# Reading a nanobody interface on ribosomal protein bS6

The starting design is a nanobody (VHH) modeled against a largely helical surface of small ribosomal subunit protein bS6 from Methylibium petroleiphilum.

Target sequence: MRHYEIVLLIHPDQSEQVPAMLERYKGLVTAAGGKVHRVEDWGRRQLAYLINKLAKAHYLCLNIECSKETLLELETGFKFNDAVLRHLTVVKSKAETAPSIMMKAVEREESRKAPQPQEAAA

Starting nanobody: EVQLVESGGGLVQPGGSLRLSCVGSGRTDRISSTGWYRQAPGQEPEFLARIFRTGGAIYADSVKGRFTISRDLAKSTVYLQMDYLKPEDTAVYYCNAIVLPNFDQAWGQGTQVTVSS

Modelled complex:
Amino acid sequence: MRHYEIVLLIHPDQSEQVPAMLERYKGLVTAAGGKVHRVEDWGRRQLAYLINKLAKAHYLCLNIECSKETLLELETGFKFNDAVLRHLTVVKSKAETAPSIMMKAVEREESRKAPQPQEAAA
Amino acid sequence: EVQLVESGGGLVQPGGSLRLSCVGSGRTDRISSTGWYRQAPGQEPEFLARIFRTGGAIYADSVKGRFTISRDLAKSTVYLQMDYLKPEDTAVYYCNAIVLPNFDQAWGQGTQVTVSS
């Protein structure tokens, strides 16, 4: 078992399917005795360059612990799924459970973008 | 579509052995991996073993050394050899396939294994 971080770029028109996709990926990992340590939804974000003529993608970040066989199974599924534009897998030395730097930035952006009356009192 | 049918369950004495079979039909070319689970009454389902397209297998710690997963690709069949059976192994045993590209899960109907004197 090793720790992996997987960043997924999902077709922006498939954002409504993301919860179902995540449950399937988590199910695959746990079905084989692995663990899902952190799941982050970074939302739709601008791409630095076009992918398949798209300027945005829906970003997901999964931190998992699984066998090499399970990772290969996941990655094979990513390649066959038209909704998955790209993925990047990085080996990690430990379980990542705390919010990532990117997730903290996403949370700050959401606070500034849509202030609420209660928030404006601060 | 993938269909799975389990067989080989039954009554066995403690210390005995059984071999379960899981026969696949339909789009078996889409199967990414096949695994075995069990569920005793009032318990959560338990992962036991899984075999991948590579032929690699993984096992739950609770059954490592006693259970062996294997396959016959020509027959589209996955086996679970269970040795040194204990009363605690009494459960309904299910096979499960992960089907590409969306990781859909196919489940068999289950086969009862009862370990009792």

All structures and binding effects here are computed estimates, untested by experiment. Numbering runs sequentially along each chain and follows no antibody scheme.

In the binder's CDR3, F103 nestles among target Y25, L28, E73, L74 and G77. Nearby, binder I98 meets target L28, binder L100 and P101 rest against target F80, and binder N102 touches target R24. The CDR1 serines S32 and S33 hydrogen-bond to target E73, while CDR2's F52 lies against target E69 and E73. Binder Y37, F47 and I58 cover target A31 and A32.

Each candidate makes one replacement in the running best, which is initially this design.

## 1. F103H

Is F103H a predicted gain, loss, or wash?

Prediction: A large loss. The CDR3 phenylalanine fills a mostly nonpolar site around target Y25, L28, L74 and G77. With histidine, the binder cannot be placed reliably, probably because a smaller, more polar ring suits that site poorly.

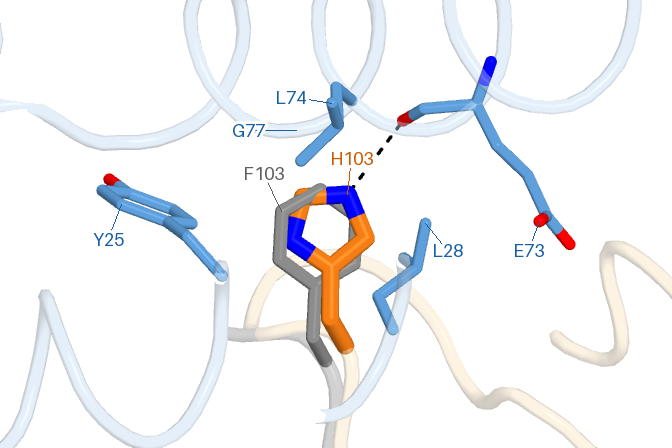
F103H is shown with the old side chain in gray, the new one in orange, and target Y25, L28, E73, L74 and G77 in blue. Only one of the repeated predictions is pictured each time, with dashes for its possible hydrogen bonds; only those that persist from model to model count as bonds in the text.

## 2. P101I

Is the P101I candidate expected to bind the target worse?

Prediction: Yes, worse. Proline rests against target F80, and with isoleucine the binder's position becomes uncertain. Both residues are nonpolar, so proline's restraint on the CDR3 backbone may be what matters.

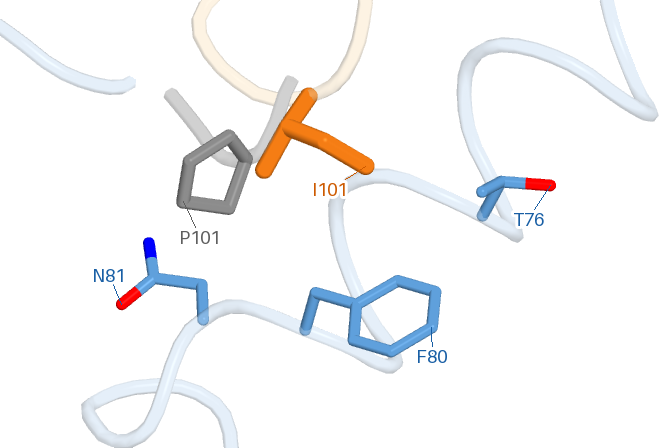
P101I is shown with target T76, F80 and N81.

## 3. R50L

Is modeled binding gained or reduced with R50L?

Prediction: Greatly reduced. This CDR2 arginine only grazes target A31 and A32, yet leucine leaves no dependable model of the complex. Such light contacts do not explain the loss.

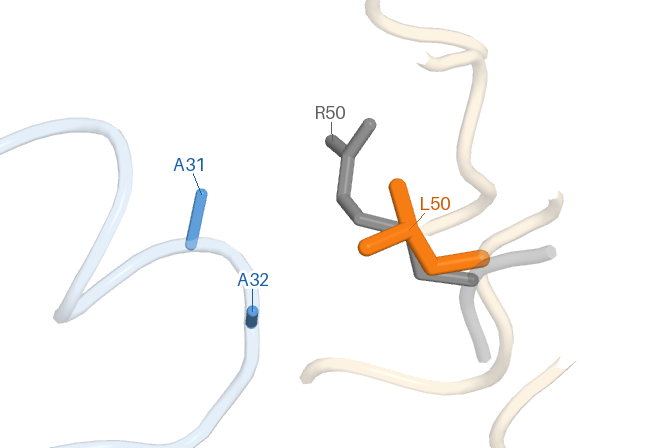
R50L appears beside target A31 and A32.

## 4. F52A

Does F52A retain, exceed, or fall short of the running best's predicted binding?

Prediction: It falls far short. The CDR2 ring lies against target E69 and E73, whose side chains offer nonpolar carbons as well as charged tips. Alanine yields no convincing complex, presumably because a methyl group cannot cover that surface.

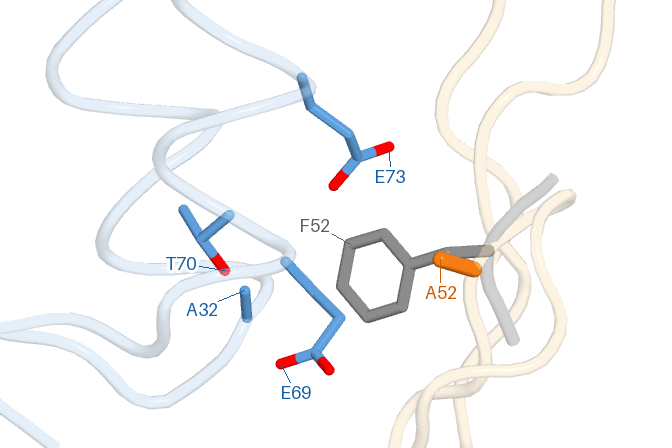
F52A is shown with target A32, E69, T70 and E73.

## 5. I58T

Does I58T help or hurt computed binding?

Prediction: Neither. Isoleucine in CDR2 sits against target A32, whereas threonine only brushes target A32, S67 and E69. The position seems to tolerate a smaller, more polar residue, but the running best keeps isoleucine.

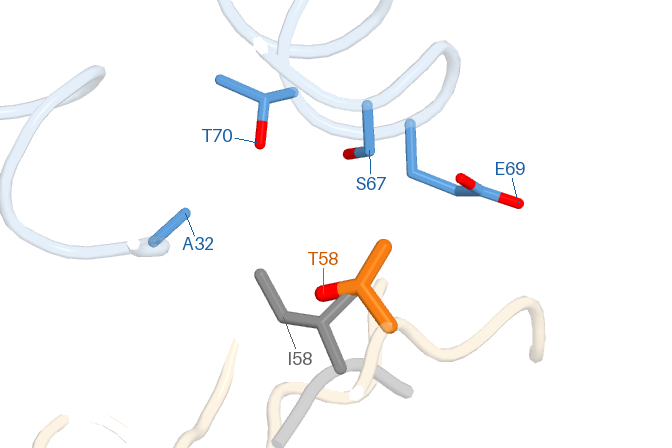
I58T appears with target A32, S67, E69 and T70.

## 6. L100Y

A quick check on L100Y: predicted gain, loss, or wash?

Prediction: A large loss. The CDR3 leucine contacts target T76 and F80, while the tyrosine candidate has no trustworthy placement. Its hydroxyl-tipped ring may be too long or too polar for this spot.

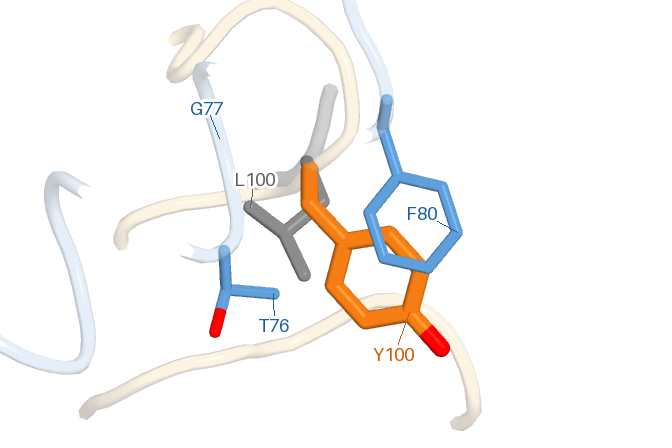
The L100Y candidate is laid onto the earlier design's pose, with target T76, G77 and F80.

## 7. S32L

Is the S32L candidate expected to bind less well?

Prediction: Yes, less well. Serine hydrogen-bonds to target E73, and leucine leaves the binding arrangement unresolved. A likely cause is the exchange of a small hydrogen-bond donor for nonpolar bulk beside a carboxylate.

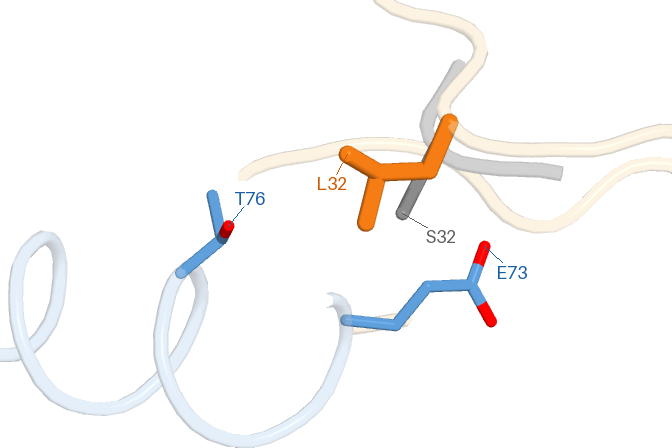
S32L is shown with target E73 and T76.

## 8. S32Y

Is predicted binding gained or reduced with S32Y?

Prediction: Sharply reduced. No reliable complex emerges. Tyrosine has a hydroxyl, but probably holds it too far from the backbone to reproduce serine's bond to target E73.

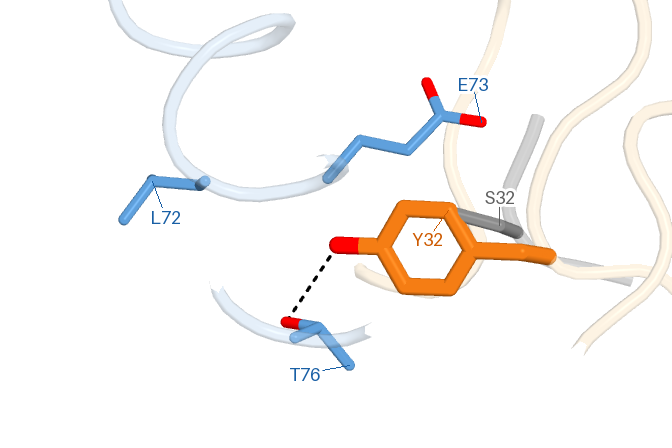
S32Y appears with target L72, E73 and T76.

## 9. R50G

Does R50G retain, exceed, or fall short of the running best's modeled binding?

Prediction: It falls far short. Glycine, like leucine, leaves the binder's placement in doubt. Arginine's faint contact with target A31 and A32 cannot account for this, though it might support the nanobody's own binding surface.

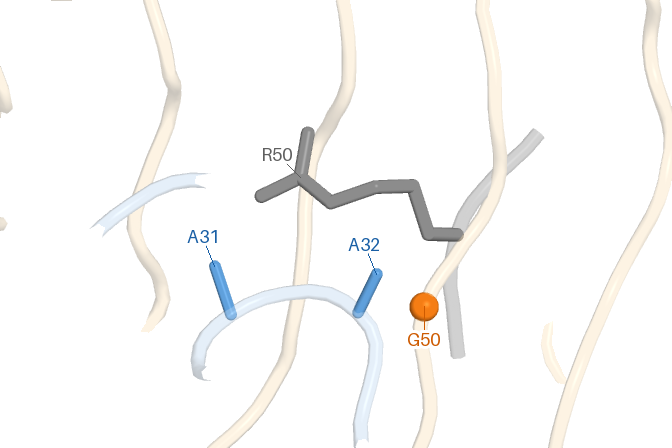
R50G is shown beside target A31 and A32.

## 10. F52K

Does F52K help or hurt predicted binding?

Prediction: It hurts badly. Lysine's charge looks complementary to target E69 and E73, yet the candidate finds no clear position on the target. Together with F52A, this suggests that the ring's broad surface is the valuable feature.

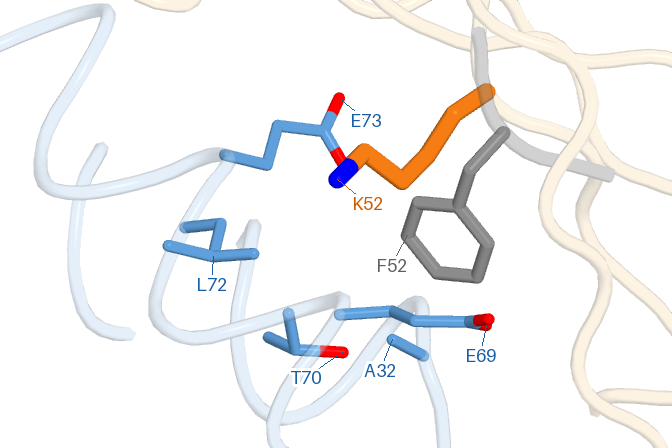
F52K appears with target A32, E69, T70, L72 and E73.

## 11. S33A

Is S33A a computed gain, loss, or wash?

Prediction: A large loss. This serine hydrogen-bonds to target E73 through both backbone and side chain. Alanine lacks only the hydroxyl, yet gives no dependable complex, implying that this group helps anchor CDR1.

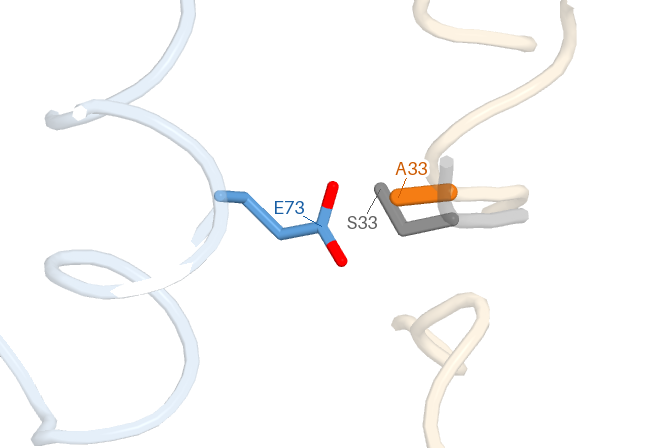
S33A is shown with target E73.

## 12. S32P

Is the S32P candidate predicted to bind the target worse?

Prediction: Yes, far worse. Proline cannot donate serine's hydrogen bond to target E73 and may also distort CDR1. As with leucine and tyrosine here, the binder's placement is uncertain.

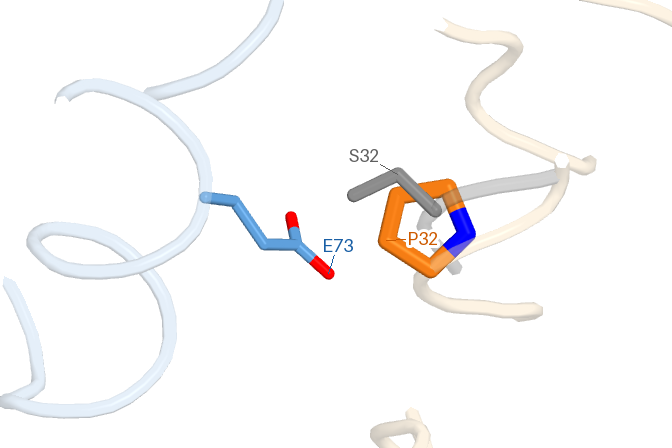
S32P appears beside target E73.

## 13. I98F

Is modeled binding gained or reduced with I98F?

Prediction: Gained, by a wide margin. Isoleucine in CDR3 reaches target L28, while phenylalanine spreads across target G27, L28 and A31. Glycine and alanine plausibly leave a flat stretch of helix that suits a ring. Elsewhere, binder N102 gains a hydrogen bond to target N81. This candidate becomes the running best.

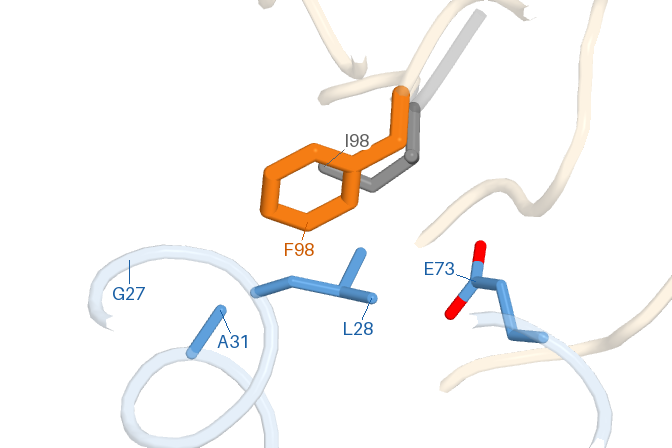
I98F is shown with target G27, L28, A31 and E73.

## 14. R53Y

Does R53Y retain, exceed, or fall short of the running best's predicted binding?

Prediction: It exceeds it. This CDR2 arginine has no consistent target contact, whereas tyrosine leans against target T76 and hydrogen-bonds to it. Threonine offers both a methyl and a hydroxyl, which likely suits tyrosine's mixed character. R53Y is carried forward with I98F.

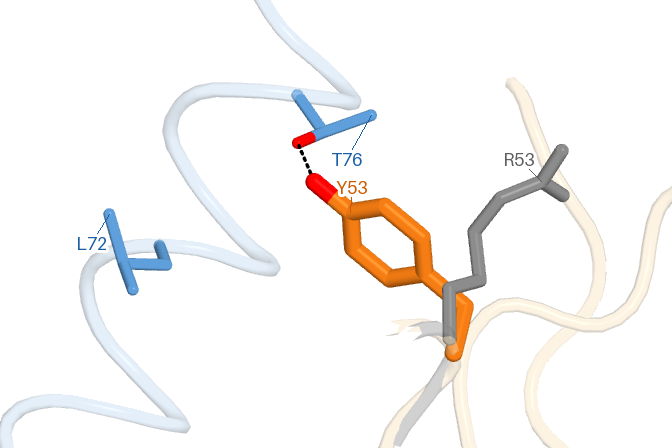
R53Y appears with target L72 and T76.

## 15. L100F

Does L100F help or hurt computed binding?

Prediction: It helps. Phenylalanine keeps leucine's contacts with target T76 and F80 and also reaches target G77, probably filling space left by the glycine. This points to the hydroxyl as the trouble in L100Y, although that candidate lacks I98F and R53Y, so the comparison is imperfect. L100F joins the running best.

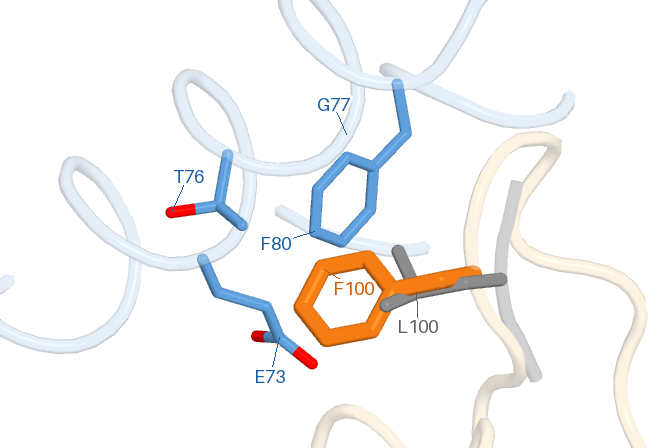
L100F is shown with target E73, T76, G77 and F80.

## 16. F52K

A quick check on F52K in the current running best: predicted gain, loss, or wash?

Prediction: Again a large loss. The phenylalanine now covers target E69, T70 and E73. Lysine touches target E69, hydrogen-bonds to T70 and forms a salt bridge with E73. However, binder S33 loses its backbone hydrogen bond to target E73, binder Y37 loses its bond to the backbone of target A31, and binder F47 parts from target A32. The new polar contacts apparently cannot repay those losses.

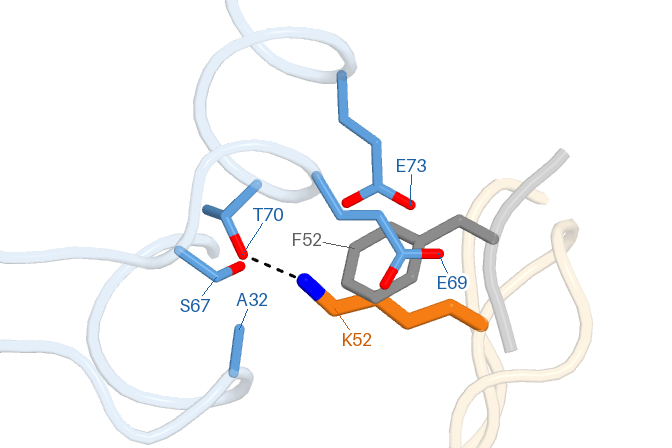
F52K appears with target A32, S67, E69, T70 and E73.

## 17. D29S

Is the D29S candidate expected to bind the target worse?

Prediction: No, about equally. Neither aspartate nor serine at this CDR1 position makes lasting contact with the target, which fits the neutral result. The replacement is not kept.

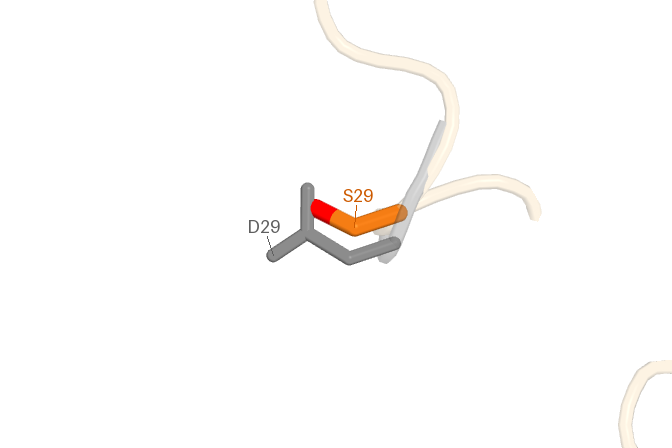
D29S is shown with no target residue close enough to draw.

## The final design and what the target favors

The best design overall combines I98F, R53Y and L100F. Its interface is modeled with confidence, and it is predicted to bind far better than the start.

Final nanobody: EVQLVESGGGLVQPGGSLRLSCVGSGRTDRISSTGWYRQAPGQEPEFLARIFYTGGAIYADSVKGRFTISRDLAKSTVYLQMDYLKPEDTAVYYCNAFVFPNFDQAWGQGTQVTVSS

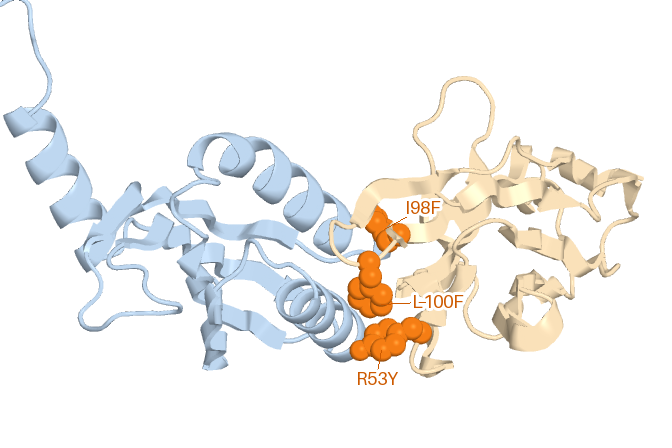
The whole final complex shows the target in pale blue and the binder in pale orange, with the side chains changed by R53Y, I98F and L100F as orange spheres.

The predictions favor aromatic coverage of the target's helices. Binder F98 spans target G27, L28 and A31, binder F100 covers target T76, G77 and F80, and binder F103 occupies the site around target Y25, L28 and L74. In CDR2, they favor phenylalanine at 52, even beside glutamates, and tyrosine at 53 to pair with target T76.

They also favor small hydroxyl donors at binder 32 and 33 for target E73, proline at binder 101, and arginine at binder 50, whose role remains unexplained. Binder 58 tolerates threonine and binder 29 tolerates serine. The changes to avoid in the binder are losing either E73-binding serine, shrinking or charging position 52, and introducing a more polar ring such as tyrosine at 100 or histidine at 103.